What does this site offer a binder? Its most distinctive feature is an arginine on a helix, with a second arginine and a tyrosine close by in sequence and a greasy patch just beyond. The target is a head-tail connector protein from Eubacteriales, and the sequence shown may be one domain of it. The binder is a small designed protein of 91 residues.

Target sequence: MQLSEIKNFLKIDFDDDDEYLNLLIGVAKEYIIDALGKFNENRYKQKYLLLILIKDMYENREFIVKENANVRYIIRSIILQESFKGDSDECRKYE

Starting binder sequence: HSHFYIFKKILKKILKEYKTFFELFEKEFEKRGFSSKSRLIDKFERIMSEFLEEDIKELLKENNIDISEEEFEELLKGAKEKVRKKLLKFQ

Backbone model:
Amino acid sequence: MQLSEIKNFLKIDFDDDDEYLNLLIGVAKEYIIDALGKFNENRYKQKYLLLILIKDMYENREFIVKENANVRYIIRSIILQESFKGDSDECRKYE
Amino acid sequence: HSHFYIFKKILKKILKEYKTFFELFEKEFEKRGFSSKSRLIDKFERIMSEFLEEDIKELLKENNIDISEEEFEELLKGAKEKVRKKLLKFQ
């Protein structure tokens, strides 16, 4: 996911925070990797998780994600669902 | 003591808020073949344990409740056991 896509999501039309936003992209990716084992950009829920983490950190001007009840719920729900999907141990019949 | 009562109230509130997480677990559990169900239970328990620890610490801090490390571990152990009991119905 490119910086321009993130700035579009956040409605940022100036460049002053570009280096800060690049740092937040890195922090958010590490958060997802710590929770899920890897970041899969091809999954829309993981891309959305990245965007909401960056939005939360950017609005609070902090490196650590500050969670309110609604944001924490969304993050936890997505983490739980994605942890169920990214598993090579699943036993499946032929499909 | 009043702290014991408030601990019970806190745990009840936390687990009520986790109802949606258990619903997500139930949907995934029913989709899986038999051999993968035990790994799902283990994964869900680990994730719920992390959520419980975070939420318990936050509520203790918000209520200015200062407890020993031993008391905290007993509270957390009790909360984990409540999650385990709910999961026994799926095993």

How do the two meet at the start? Target R76 is the arginine in question. Binder E54 and D55, on helix 2, form salt bridges with it, while binder F21 (helix 1) and F51 (helix 2) lie against it. Target L80 and F84 form the greasy patch, met by binder F44 among others. Binder R32, in the loop between the helices, reaches target D87 at the far edge.

How firm is all this? No experiment stands behind it: the structures and the effects on binding are both computed predictions. Each mutant is compared with the reference, the best design so far, which at first is the starting binder.

## R32->K

Would swapping the reference for the R32->K mutant improve our predicted hit against the target?

No, it's a lateral change by prediction, and the reference stays. In the loop, R32 bonds to the backbone of target F84 and forms a salt bridge with target D87. K32 keeps the backbone bond but trades the salt bridge for a hydrogen bond to target S88. Lysine is also positively charged and long, which probably explains why so little changes.

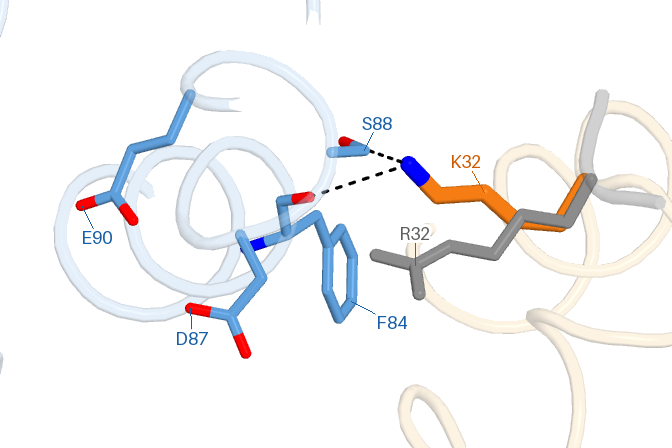
Close-up of R32->K, with the old side chain in gray, the new one in orange and target residues F84, D87, S88 and E90 in blue. Only one of the repeated predictions is pictured each time, with dashes for its possible hydrogen bonds; some don't hold up in repeat predictions, and the text doesn't count them.

## E50->M

Is the predicted effect of E50->M on affinity positive, negative, or null?

Positive, and this mutant becomes the reference. On helix 2, E50 has no lasting contact with the target. M50 lies against target Y31, D34 and A35, and neighboring E54 now hydrogen-bonds to Y31. A likely reason is that a flexible, uncharged side chain suits this spot better than an acid close to target D34.

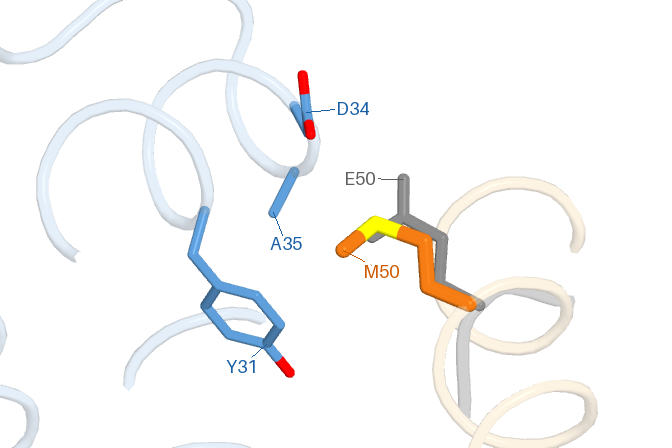
Close-up of E50->M, with the old binder laid onto the new pose and target residues Y31, D34 and A35 drawn.

## R46->Q

Which tag fits the R46->Q mutant by prediction: better, worse, or tie?

Worse, and by a large margin, so the reference stays. R46, on helix 2, hydrogen-bonds to the backbone of target D34 and A35. Q46 makes no steady contact. Glutamine is polar too, but it is shorter and uncharged, which may be why it fails to replace the arginine. The loop suffers as well: binder R32 loses its contacts with target F84 and D87.

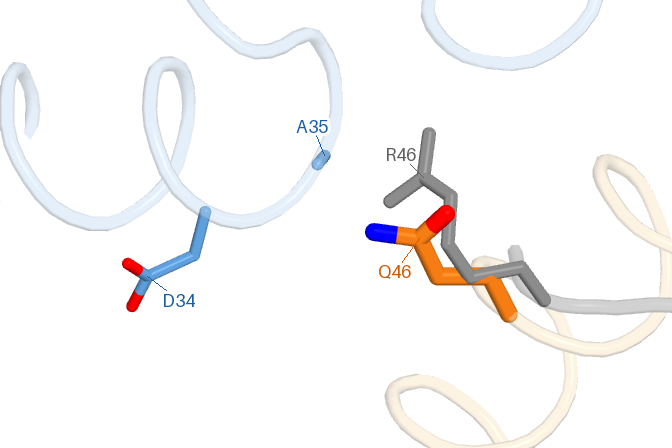
Close-up of R46->Q, with target residues D34 and A35 drawn.

## T20->L with E62->W

Is the mutant carrying both T20->L and E62->W likely to gain or lose affinity for the target?

Likely neither; the predicted affinity holds, and the reference stays. On helix 1, L20 rests against target Y73 just as T20 does. Toward the far end of helix 2, E62 has a salt bridge with target K66, and W62 touches nothing steadily. That salt bridge may be worth little here, though with two substitutions at once neither effect can be separated.

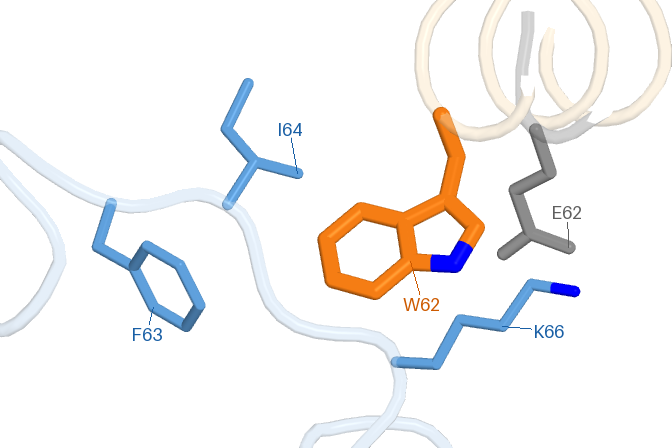
Close-up of E62->W, with target residues F63, I64 and K66 drawn.

## D55->E

What's the predicted binding verdict on D55->E?

Indifferent: no real change, and the reference stays. D55, on helix 2, forms salt bridges with both target arginines, R72 and R76. E55 keeps only the one with R76. The acid's charge is preserved, which probably accounts for the tie even though the side chain is longer. Binder M50 and E62 also lose contacts, with target D34 and K66, at no visible cost.

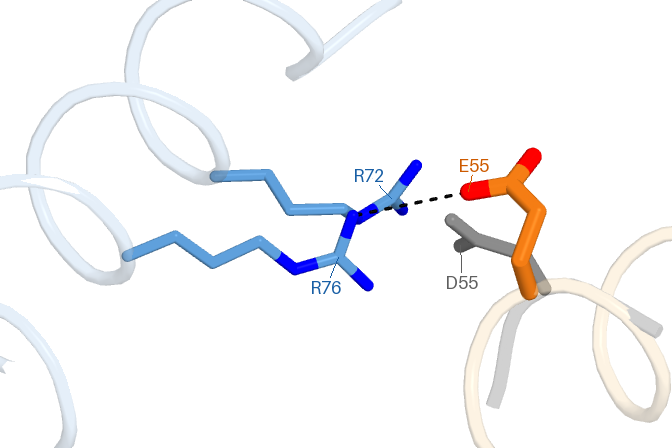
Close-up of D55->E, with target residues R72 and R76 drawn.

## K43->R

Would K43->R strengthen how the binder is predicted to grip the target?

No, it weakens the predicted grip badly, and the reference stays. K43 sits on helix 2, against target S83 and D87, with a salt bridge to D87. R43 keeps all of that and adds a hydrogen bond to the backbone of S83. The local contacts therefore don't explain the drop. Arginine's greater bulk may fit poorly here, but that is only a guess.

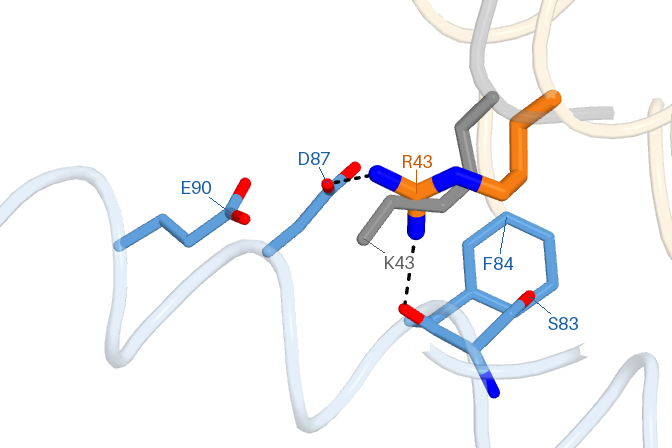
Close-up of K43->R, with target residues S83, F84, D87 and E90 drawn.

## E54->V

Would replacing the reference with the E54->V mutant improve our predicted hit?

No, it's a large predicted setback, and the reference stays. E54, on helix 2, hydrogen-bonds to target Y31 and forms a salt bridge with target R76. V54 only grazes R76. Valine has neither charge nor a hydrogen-bonding group in its side chain, so it leaves both partners unanswered, which is the likely reason for the loss.

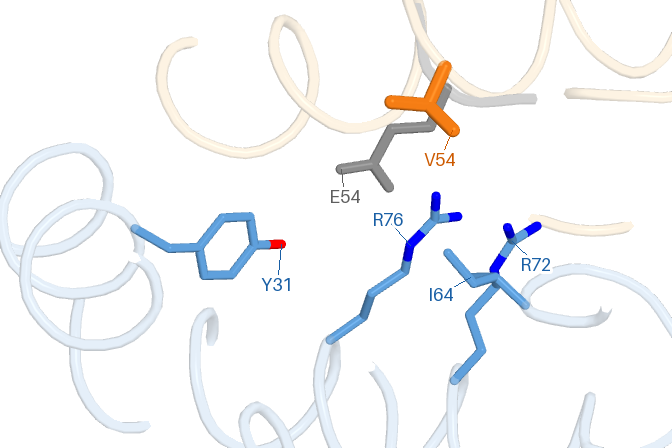
Close-up of E54->V, with target residues Y31, I64, R72 and R76 drawn.

## L52->A

Is the predicted effect of L52->A on affinity positive, negative, or null?

Positive, and this mutant becomes the reference. Yet L52, on helix 2, has no steady contact with the target, and neither does A52. No other contact is seen to change either. The interface offers no explanation, so the gain is best taken as a prediction without a visible cause.

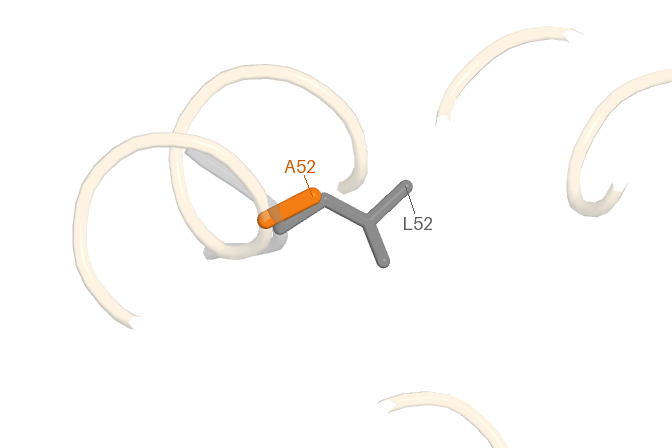
Close-up of L52->A, where no target residue is close enough to be drawn.

## F21->Y

Should the F21->Y mutant be tagged better, worse, or tie on predicted binding?

Tie, and the reference stays. F21, on helix 1, lies against target Y73, R76 and L80, and Y21 touches the same three. Tyrosine keeps the aromatic ring and adds a hydroxyl, so a near-even result is unsurprising. Elsewhere binder L24 gains contact with target S77, while binder E58 loses its salt bridge with target R72.

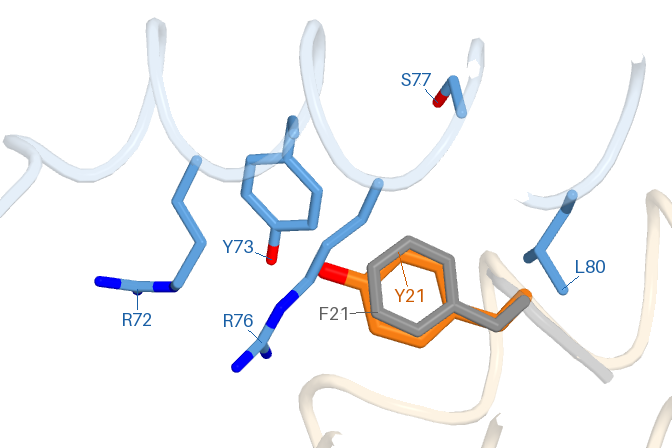
Close-up of F21->Y, with target residues R72, Y73, R76, S77 and L80 drawn.

## F51->M

Is the F51->M mutant likely to gain or lose affinity for the target?

Likely to lose affinity, by prediction, so the reference stays. F51, on helix 2, covers target R76, I79 and L80. M51 still touches R76, and its backbone now hydrogen-bonds to that residue, but the contacts with I79 and L80 disappear. Methionine is greasy but lacks an aromatic ring, and that may be what this spot misses.

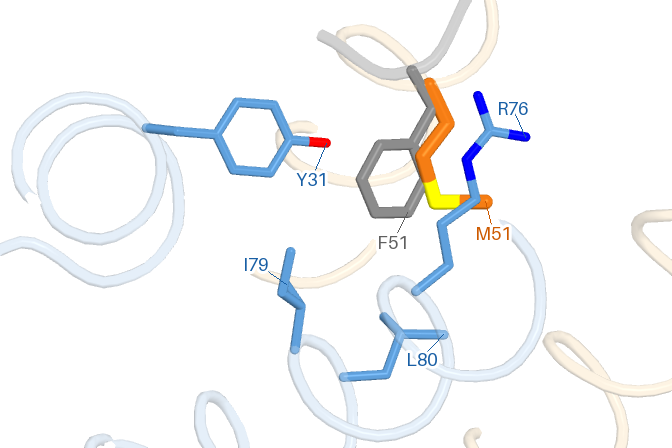
Close-up of F51->M, with target residues Y31, R76, I79 and L80 drawn.

## R46->M

What's the predicted verdict on binding for R46->M?

Unfavorable: much weaker binding, and the reference stays. R46 holds the backbone of target D34 and A35 through hydrogen bonds. With M46 the model cannot place the binder reliably, so no new contacts can be read. Methionine has length but cannot make those hydrogen bonds with its side chain, a likely part of the problem.

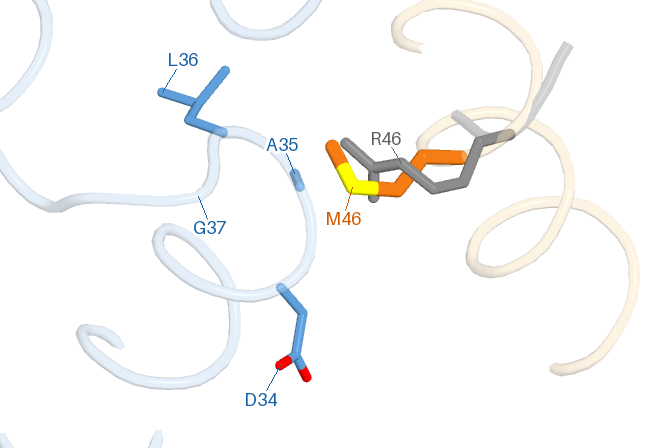
Close-up of R46->M, with the mutant laid onto the earlier design's pose and target residues D34, A35, L36 and G37 drawn.

## E58->K

Would E58->K strengthen the binder's predicted hold on the target?

No, predicted binding stays roughly where it was, as does the reference. E58, on helix 2, has a salt bridge with target R72. K58 puts a second positive charge near that arginine instead, which would normally be unfavorable. The tie suggests that the lost salt bridge matters little, or that a new hydrogen bond from the backbone of binder F51 to target R76 makes up for it.

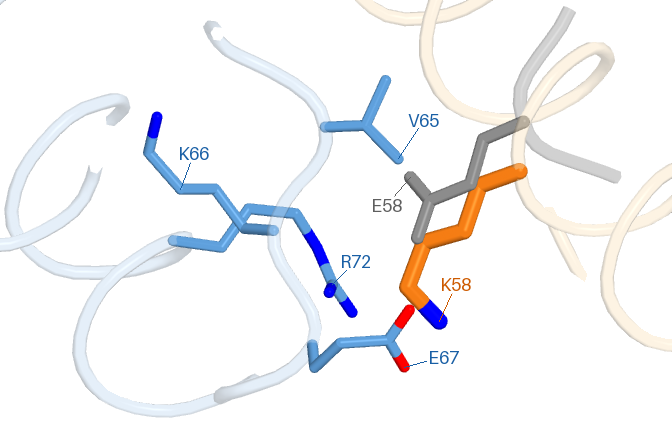
Close-up of E58->K, with target residues V65, K66, E67 and R72 drawn.

## F21->Y with E58->R

Would the mutant carrying both F21->Y and E58->R improve our predicted hit over the reference?

Yes, a predicted improvement, and it becomes the reference. Y21 stays against target R76 and L80 but leaves Y73. R58, like K58 before it, sits near target R72 with the same charge. Meanwhile binder E17, on helix 1, gains a salt bridge with target R76, which may help. F21->Y alone is a tie and E58->R is not tested alone, so the credit belongs to the pair.

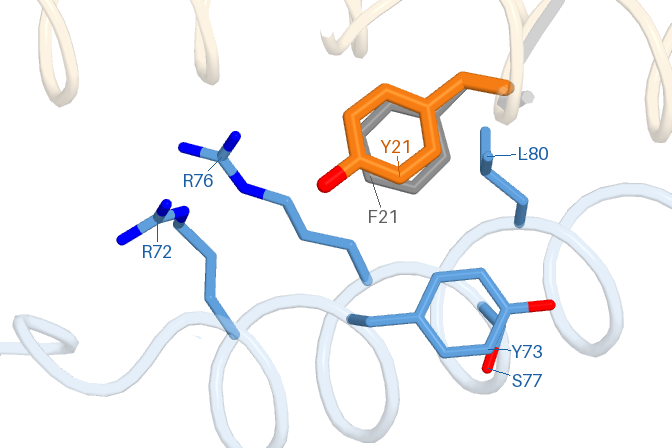
Close-up of F21->Y, with target residues R72, Y73, R76, S77 and L80 drawn.

## G33->N with R58->D

Is the predicted effect of G33->N and R58->D together positive, negative, or null?

Negative, and the reference stays. In the loop, G33 only just meets target D89, and N33 does not meet it steadily. On helix 2, D58 leaves the neighborhood of target R72 and rests against target V65. The clearer losses lie elsewhere: binder E17 gives up its salt bridge with target R76, and binder K43 its contact with D87. These may explain the drop, but the two substitutions cannot be told apart.

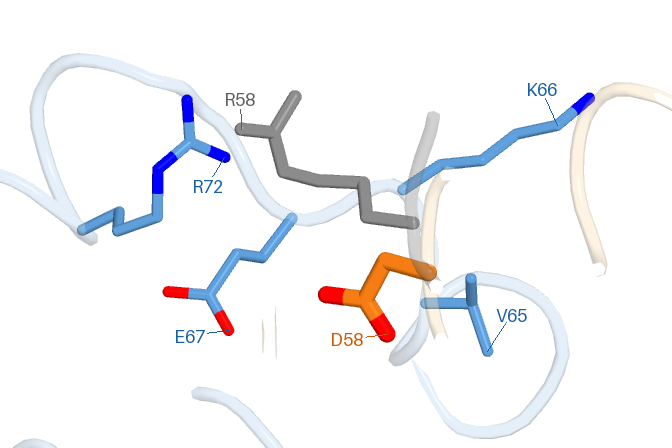
Close-up of R58->D, with target residues V65, K66, E67 and R72 drawn.

## S35->Y

Which tag suits the S35->Y mutant by prediction: better, worse, or tie?

Tie, and the reference stays. S35, at the start of helix 2, has no steady contact with the target, and Y35 gains none despite its size. Binder Y21 does regain target Y73, without visible benefit. A larger side chain probably adds little where it finds nothing to rest on.

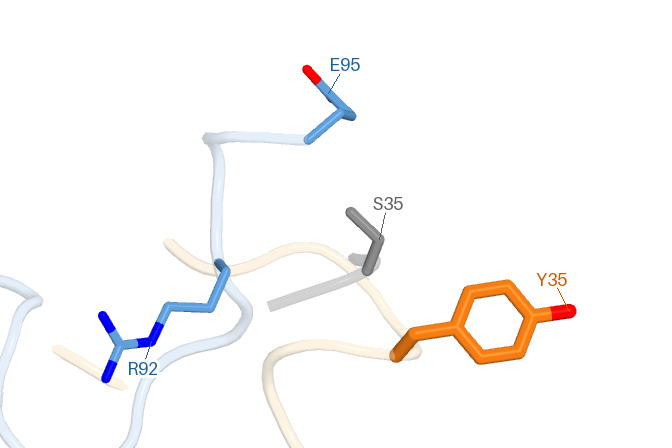
Close-up of S35->Y, with target residues R92 and E95 drawn.

## R32->L

Is the R32->L mutant likely to gain or lose affinity for the target?

Likely neither; predicted affinity holds, and the reference stays. R32 now bonds to the backbone of target F84 and D87, forms a salt bridge with D87 and touches S88. L32 keeps none of these. On paper that is a heavy loss, so the tie suggests that these contacts at the edge contribute little to the predicted binding.

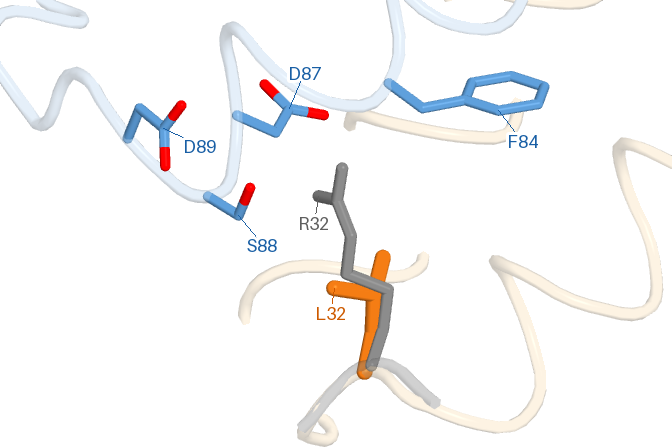
Close-up of R32->L, with target residues F84, D87, S88 and D89 drawn.

## R32->Q with E54->K

What's the predicted binding verdict on R32->Q and E54->K together?

Unfavorable: much weaker binding, and the reference stays. Q32 merely rests against target F84. K54 loses target Y31 and the salt bridges with K66 and R76, and the whole binder shifts. Putting a positive charge where two positive target residues wait is a likely cause. R32->L is a tie and E54->V a large loss, so suspicion falls on position 54, though this pair doesn't prove it.

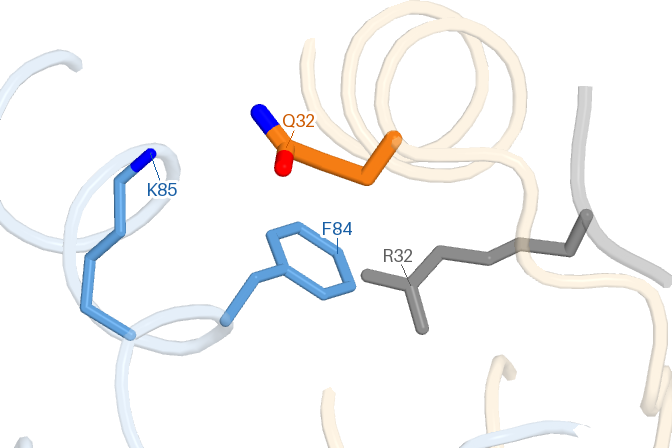
Close-up of R32->Q, with the old binder laid onto the new pose and target residues F84 and K85 drawn.

## F51->N with D55->Q

Would F51->N and D55->Q together strengthen the predicted grip on the target?

No, they weaken it greatly, and the reference stays. F51 covers target R76, I79 and L80, and D55 forms a salt bridge with R76. The model finds no dependable placement for the mutant, so its contacts cannot be read. Small, polar asparagine is a poor match for a greasy surface, and glutamine lacks the acid's charge. Either could be to blame.

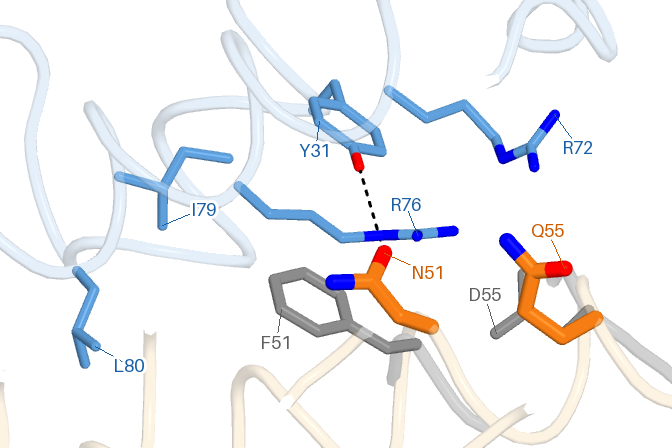
Close-up of F51->N and D55->Q, with target residues Y31, R72, R76, I79 and L80 drawn.

## R46->A with D55->E

Would swapping the reference for the mutant with R46->A and D55->E improve our predicted hit?

No, a predicted setback, and the reference stays. A46 is too short to replace R46's hydrogen bonds to the backbone of target D34 and A35. E55 forms salt bridges with both target R72 and R76, one more than D55 has here. Since D55->E alone is a tie on an earlier reference, the missing arginine is the likelier cause, though the pair leaves some doubt.

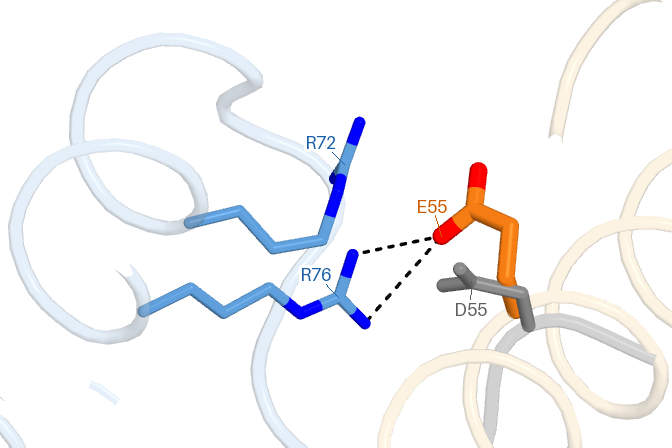
Close-up of D55->E, with target residues R72 and R76 drawn.

## The design that remains

Which design comes out on top? It is the reference that carries E50->M, L52->A, F21->Y and E58->R, and it is predicted to be far better than the starting binder.

Final binder sequence: HSHFYIFKKILKKILKEYKTYFELFEKEFEKRGFSSKSRLIDKFERIMSMFAEEDIKRLLKENNIDISEEEFEELLKGAKEKVRKKLLKFQ

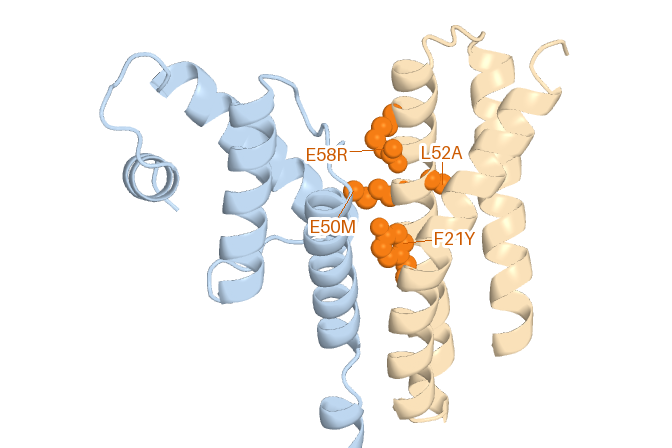
The whole final complex, with the target in pale blue, the binder in pale orange and the side chains that differ from the start shown as orange spheres.

## What this target wants from a binder

Which positions carry the interface? The predictions point to the middle of helix 2. Position 46 favors arginine, which reaches the backbone of target D34 and A35; glutamine and methionine both fail badly, and alanine fails in a pair. Position 54 favors an acid, facing target Y31, K66 and R76. Position 51 favors phenylalanine over target R76, I79 and L80. Position 43 favors lysine over arginine, for reasons the contacts don't show.

Where is there room to move? Position 50 does better with methionine than with glutamate. Position 55 accepts either acid, while the loss of its charge is tested only alongside a change at 51. Position 21 accepts either phenylalanine or tyrosine. Position 32 tolerates lysine and even leucine. At position 58, lysine ties with glutamate, and arginine appears in a winning pair.

What should be avoided? The predictions speak against removing the acid at 54, the arginine at 46 or the aromatic ring at 51. They also warn against judging by contacts alone: L52->A gains without touching the target, and K43->R loses with its contacts intact.